Client: A serine at the start of a helix stands out in this site on a Streptomyces acyl carrier protein.

The target is: MDATNRDVVSKAIGQYISENFLDGSDVSELAPDTPLVEWGVLSSMNTSLLLAYIQSDLGVAVPPTHLTARNFADLDAITDLVHTLATEAA

The starting antibody Fv is: VH: QVQLQQSGDDLVKPGASVKLSCKASGYTFTSRAMDWIKQRPGQGLEWIGRINPKNGETYYNEIFKGKATLTVDISSSTAYIQLSSLSSEDSAVYFCARILGKGGILDYWGQGTSVTVSS VL: DIQMTQSPASLSASVGETVTITCRTSGDEENDVAWYQQKQGKSPQLLVYNALLLEDGVPSRFSGSGSVTQYTLKISSLQPEDFGNYYCQHTNRYSSTFGGGTKVEIK

Backbone model:
Amino acid sequence: MDATNRDVVSKAIGQYISENFLDGSDVSELAPDTPLVEWGVLSSMNTSLLLAYIQSDLGVAVPPTHLTARNFADLDAITDLVHTLATEAA
Amino acid sequence: QVQLQQSGDDLVKPGASVKLSCKASGYTFTSRAMDWIKQRPGQGLEWIGRINPKNGETYYNEIFKGKATLTVDISSSTAYIQLSSLSSEDSAVYFCARILGKGGILDYWGQGTSVTVSS
Amino acid sequence: DIQMTQSPASLSASVGETVTITCRTSGDEENDVAWYQQKQGKSPQLLVYNALLLEDGVPSRFSGSGSVTQYTLKISSLQPEDFGNYYCQHTNRYSSTFGGGTKVEIK
Repeated sequence: MDATNRDVVSKAIGQYISENFLDGSDVSELAPDTPLVEWGVLSSMNTSLLLAYIQSDLGVAVPPTHLTARNFADLDAITDLVHTLATEAA
Repeated sequence: QVQLQQSGDDLVKPGASVKLSCKASGYTFTSRAMDWIKQRPGQGLEWIGRINPKNGETYYNEIFKGKATLTVDISSSTAYIQLSSLSSEDSAVYFCARILGKGGILDYWGQGTSVTVSS
Repeated sequence: DIQMTQSPASLSASVGETVTITCRTSGDEENDVAWYQQKQGKSPQLLVYNALLLEDGVPSRFSGSGSVTQYTLKISSLQPEDFGNYYCQHTNRYSSTFGGGTKVEIK
């Protein structure tokens, strides 16, 4: 999976979140700016699962210094983070 | 800007009751649950209970059942805690705090209200 | 009932040192973990939520880690303003439990 292509990253992460994390949340359909924590999409467990997915499927390890509320606020923020890290590693 | 403004400190007699308030602003009051937390002088944090302002649903730490009663007034965006049968062990700072999301993580805290029970 | 055991109860460290605070839970329930800082005479402030995520405005020298039954708050390169009390919280929709707290003294 080409993590240096932002559209590929956005689609992959958005699909993963939509398929696995929307049950039990206030969200029925994910938008790029949907607040993930405030609307119950990300929890302690789901955040860890998302990081594992990003590493296994996109090949990007997120450093602890980047685990911030701002970087994980919504799909756009996560996409920007992952895309930036992927392009810096290339 | 989210704010939780708590009522002023109280000096009360043993055996009395006190009702503390927490006025919320800067967000839709019914969109988030609220917790109350006790802290005795020099001690840690003790969770008292939670109230969901949308439906009035409450959850209590077992040790505060019969001691604390949580209520809300939606029209004034205010949460309340009533403490009954006060004793010296009830002398503490009481905080209200807003819940982030659907769990119980507390993103905004009031300034605290000190209750002193004097003999 | 979920028990939270926080350690150490207190520590002293020099400016520039790295310290670690640990919380252990007795269960494996699906719950959220948070960390709070409380300076003397002030309200607690959220540092870390979802076990891992730094709240806005929290310096990057703070980090949360752990899962399931063991959680850690790490403070790298301690600063004088980091003096205070730290609390872990284990919580869900219905209940909450705080750890016993850790007093961090700088000297």

How do they meet?

Consultant: That serine, Ser44, hydrogen-bonds with VL Asp32 and the VL Val33 backbone. VL Asn50 sits beside it, VL Leu53 covers Thr47, Leu67 and Phe72, and VH Arg32 and VH Lys102 form salt bridges with Glu38 and Asp26. Residues without VH or VL are the target's, and each chain is numbered sequentially. All structures and binding changes here are computed, not measured.

Client: What does the first trial, VL Asp32→Asn with VL Leu53→Val, do?

Consultant: It is expected to hurt badly. No reliable pose emerges, so I can only infer that removing the charge beside Ser44 or shortening the side chain over Phe72 is costly.

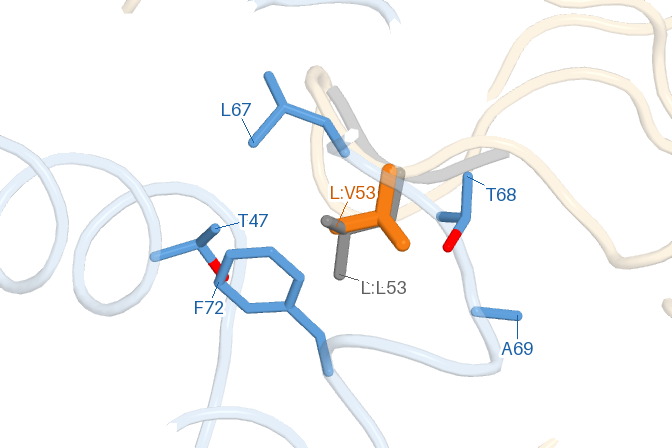
VL Leu53→Val near target Thr47, Leu67 and Phe72, with the old side chain gray, the new orange and target residues blue. The close-ups each come from a single predicted structure, whose polar contacts are dashed; a bond that most other predictions lack is treated as absent in the text.

Client: And VL Glu30→Asp with VL Thr91→Leu?

Consultant: The modelled interface holds about level, so the starting design remains the incumbent. VL Glu30 only grazes Met45, and neither replacement keeps hold of the target.

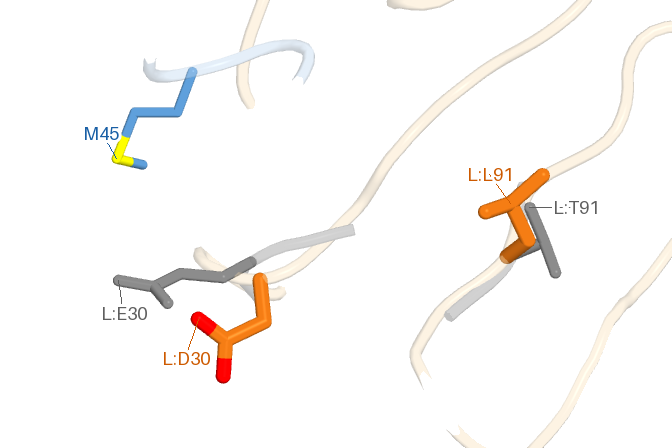
VL Glu30→Asp and VL Thr91→Leu, with target Met45.

Client: What about VH Leu100→Tyr with VL Leu53→Ile?

Consultant: That is expected to help, and it becomes the incumbent. The larger tyrosine keeps Val37 and adds Glu38. Isoleucine retains leucine's contacts and adds Thr68 and Ala69, perhaps because its branching suits this partly hydrophobic patch. Either mutation could be responsible.

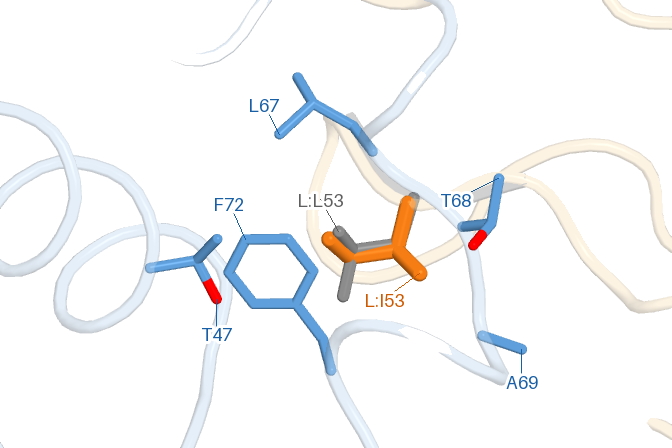
VL Leu53→Ile among target Thr47, Leu67, Thr68, Ala69 and Phe72.

Client: Then VH Tyr100→Gly, VL Asp32→Ala and VL Ile53→Leu?

Consultant: The modelled interface deteriorates sharply, leaving no trustworthy pose. Glycine removes the ring lying against Val37 and Glu38, alanine cannot make aspartate's bonds to Ser44, and leucine reshapes the contact with Phe72. Their effects cannot be separated.

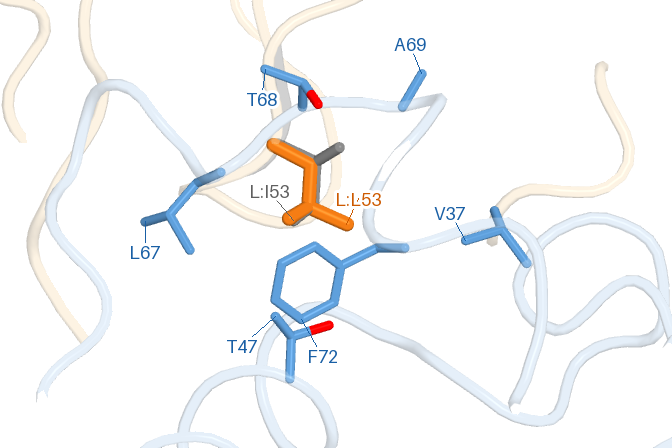
VL Ile53→Leu, laid onto the earlier pose, near target Thr47, Leu67 and Phe72.

Client: How do VL Asn50→Met and VL Asp56→Phe fare?

Consultant: They are expected to hurt. Methionine adds Val37 and Leu42 to asparagine's contacts, and phenylalanine settles against Ala69 and Arg70, but VL Ile53 loses Thr47. Hydrophobic bulk may suit these partly polar surroundings poorly.

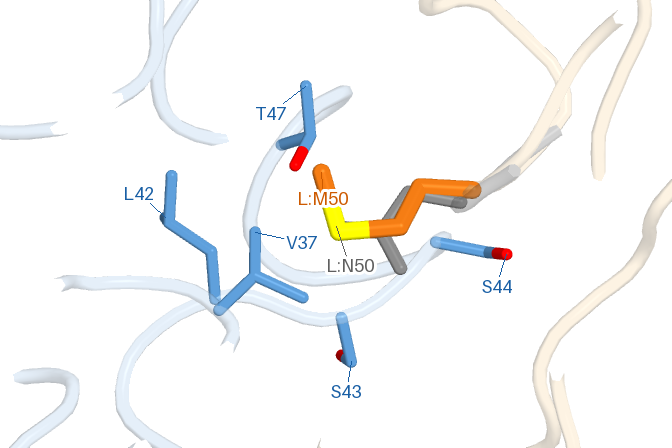
VL Asn50→Met beside target Val37, Leu42, Ser43 and Ser44.

Client: And VL Asn31→Phe with VL Asn50→Trp?

Consultant: Here the modelled interface deteriorates greatly. VL position 31 still only brushes Ser44. Tryptophan reaches Val37 and Leu42 but leaves Ser44, while VH Lys102 loses its salt bridge to Asp26, suggesting that the bulk shifts the antibody.

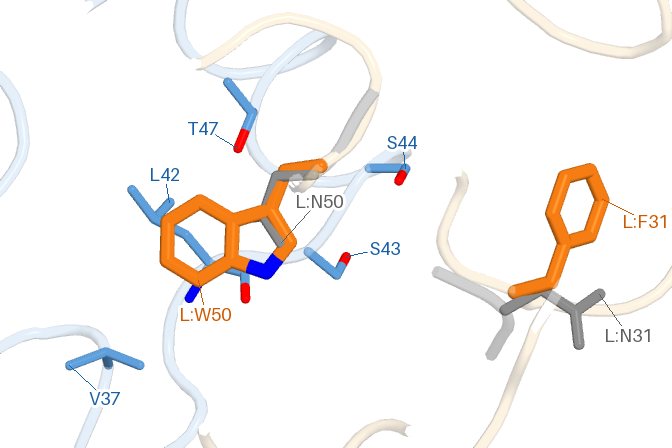
VL Asn50→Trp and VL Asn31→Phe near target Val37, Leu42 and Ser44.

Client: What of VH Gly101→Tyr with VL Asn31→Thr?

Consultant: This pair is expected to hurt severely, and it has no dependable pose. Both original residues merely skim the target. There may be no room for a ring near Val37 and Glu38, but no contacts confirm that.

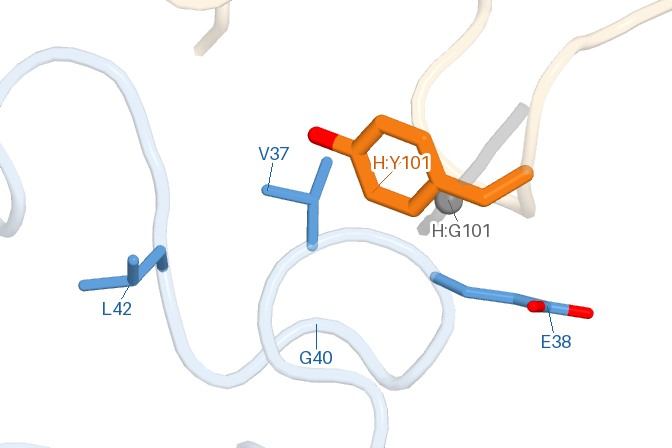
VH Gly101→Tyr near target Val37, Glu38, Gly40 and Leu42.

Client: How about VL Asn31→Gly with VL Tyr49→Phe?

Consultant: The modelled interface improves, giving a new incumbent. Phenylalanine covers Val37 and Ala69 as tyrosine does, and glycine stays at the edge of Ser44. VL Asn50 regains a hydrogen bond to the Leu42 backbone, so the benefit may be indirect.

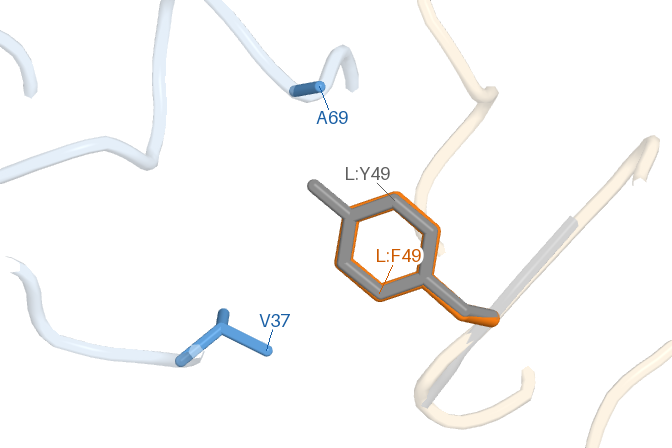
VL Tyr49→Phe beside target Val37 and Ala69.

Client: And VL Asp32→Ala with VL Ile53→Leu, keeping VH Tyr100?

Consultant: They are expected to hurt considerably. Alanine gives up the hydrogen bond to the Ser44 backbone, and leucine trades Ala69 for Leu67. Either could matter, and a new salt bridge from VL Asp56 to Arg70 does not compensate.

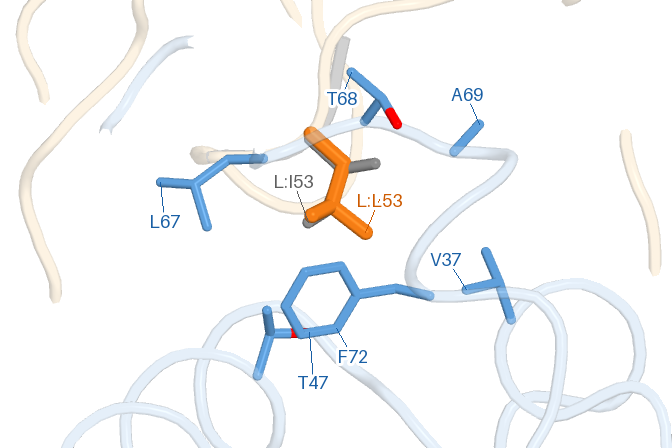
VL Ile53→Leu among target Thr47, Leu67, Ala69 and Phe72.

Client: What happens with VL Glu30→Leu, VL Asn50→Thr and VL Leu52→Phe?

Consultant: The modelled interface deteriorates. Phenylalanine extends beyond Ser48 to Thr47 and Leu51, and VL position 30 stays clear of the target. Threonine gains Val37 but loses Ser44 and the Leu42 backbone bond, plausibly because its polar group has less reach.

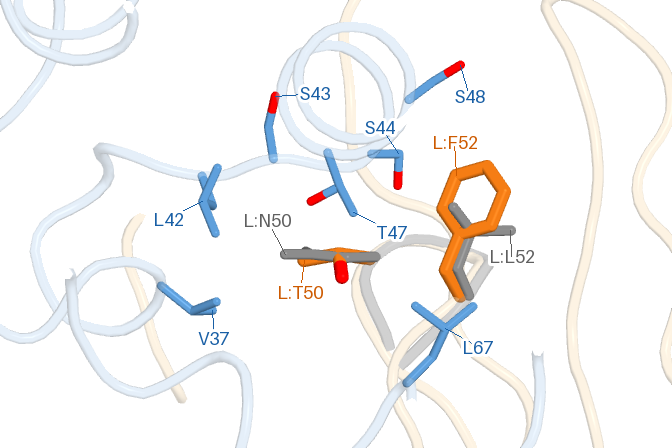
VL Asn50→Thr and VL Leu52→Phe near target Leu42, Ser44, Thr47 and Ser48.

Client: And VH Tyr100→Leu with VL Asn50→Asp?

Consultant: A large deterioration is predicted. Leucine holds Val37 but lets go of Glu38, and aspartate retains only Ser43. Though shaped like asparagine, it cannot donate a hydrogen bond to a backbone carbonyl, which may explain the lost link to Leu42.

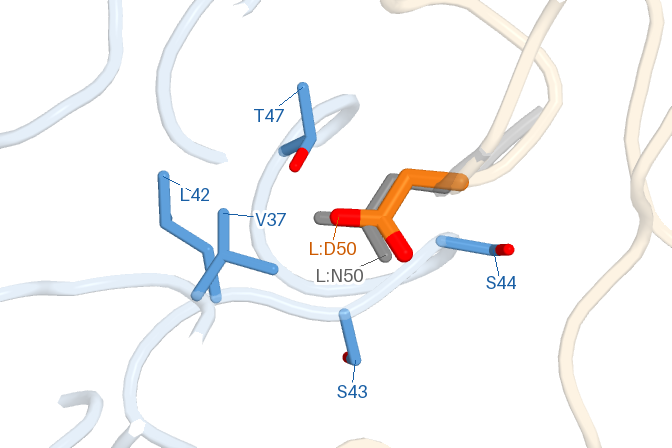
VL Asn50→Asp beside target Leu42, Ser43 and Ser44.

Client: What about VH Tyr100→Lys, VL Asp32→Val and VL Asn50→Met?

Consultant: Together they are expected to hurt greatly, and no credible pose results. Neither valine nor methionine can reproduce the side-chain bonds to the Ser44 and Leu42 backbones, and the ring over Val37 is gone. The cause remains uncertain.

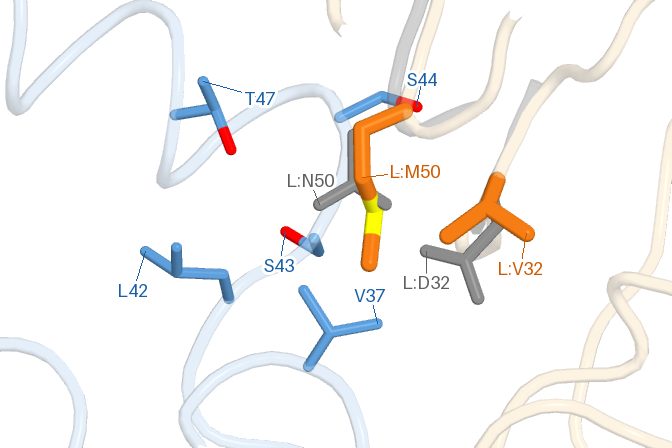
VL Asn50→Met and VL Asp32→Val near target Leu42, Ser43 and Ser44.

Client: How does VH Lys102→Tyr with VL Ala51→Gln compare?

Consultant: Against the incumbent, the modelled interface deteriorates. Tyrosine keeps lysine's contacts with Asp26, Trp39 and Gly40, but a neutral hydrogen bond replaces the salt bridge. Glutamine meets Ser44 and bonds to Ser48. The lost charge may outweigh those additions.

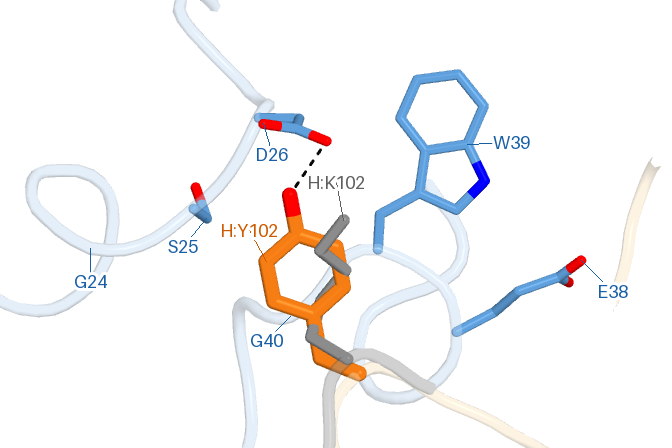
VH Lys102→Tyr near target Asp26, Trp39 and Gly40.

Client: And VH Tyr100→Lys, VL Val33→Arg and VL Leu52→Phe?

Consultant: This trial is expected to hurt substantially. Despite its charge, lysine loses Glu38 and touches only Val37. Arginine simply preserves the backbone bond to Ser44, and phenylalanine adds Thr47. Losing the tyrosine ring is one plausible cause.

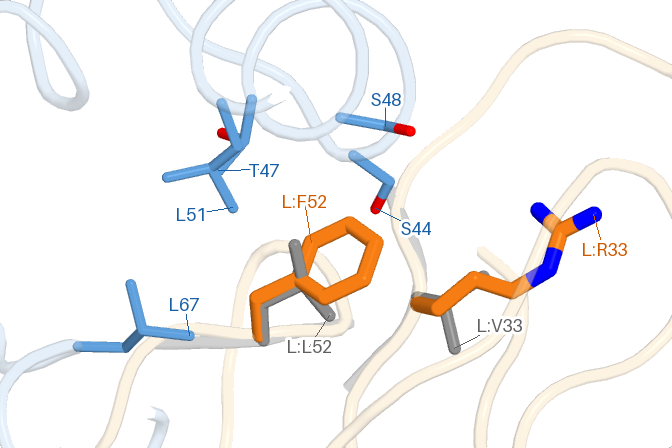
VL Leu52→Phe and VL Val33→Arg near target Ser44, Thr47 and Ser48.

Client: What about VL Asp32→Ser, VL Phe49→Tyr and VL Thr91→Gly?

Consultant: These are expected to help, and all carry forward. Serine surrenders aspartate's bond to the Ser44 backbone, but VL Gly31 and VL Asn50 now bond there, and VL Arg93 reaches the Gly24 backbone. Tyrosine keeps Val37 and Ala69, while VL position 91 remains out of contact. The smaller side chains may let the loops resettle, though no mutation is isolated.

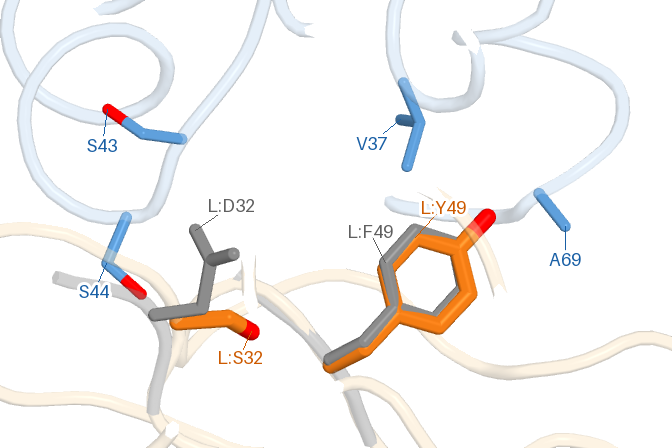
VL Phe49→Tyr and VL Asp32→Ser near target Val37, Ser43, Ser44 and Ala69.

Client: Which design is best overall?

Consultant: This incumbent, whose modelled interface improves greatly on the start. It carries VH Leu100→Tyr, VL Asn31→Gly, VL Asp32→Ser, VL Leu53→Ile and VL Thr91→Gly.

Its sequence is: VH: QVQLQQSGDDLVKPGASVKLSCKASGYTFTSRAMDWIKQRPGQGLEWIGRINPKNGETYYNEIFKGKATLTVDISSSTAYIQLSSLSSEDSAVYFCARIYGKGGILDYWGQGTSVTVSS VL: DIQMTQSPASLSASVGETVTITCRTSGDEEGSVAWYQQKQGKSPQLLVYNALILEDGVPSRFSGSGSVTQYTLKISSLQPEDFGNYYCQHGNRYSSTFGGGTKVEIK

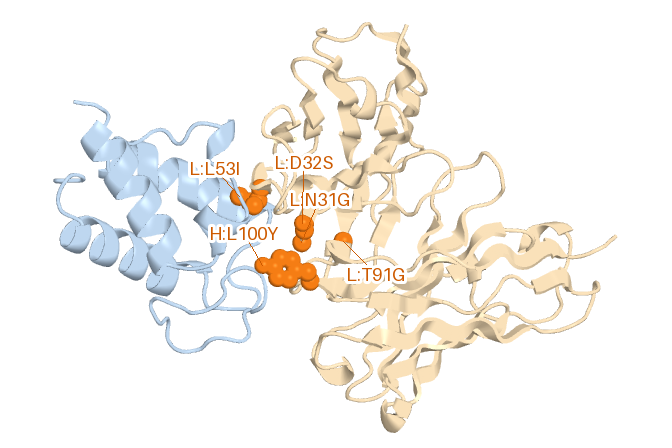
The final complex, with the target pale blue, the binder pale orange and side chains that differ from the start as orange spheres.

Client: So what does this target want?

Consultant: The predictions favor hydrogen bonds around Leu42 and Ser44, supplied by VL Asn50 and the backbones of VL Gly31 and VL Val33. They favor aromatic rings at VH 100 and VL 49 against Val37, and branched VL Ile53 over Phe72, with the VL Leu54 backbone bonding to Leu67 and Ala69. Positive VH Arg32 and VH Lys102 match Glu38 and Asp26.

They disfavor the variants that replace VL Asn50, remove the VH Tyr100 ring or VH Lys102 charge, or enlarge VH Gly101. At VL 32, serine appears in an improved design, whereas asparagine, alanine and valine appear only in poorer ones. Because the mutations come in groups, each preference is an inference, and extra contacts alone do not ensure better predicted binding.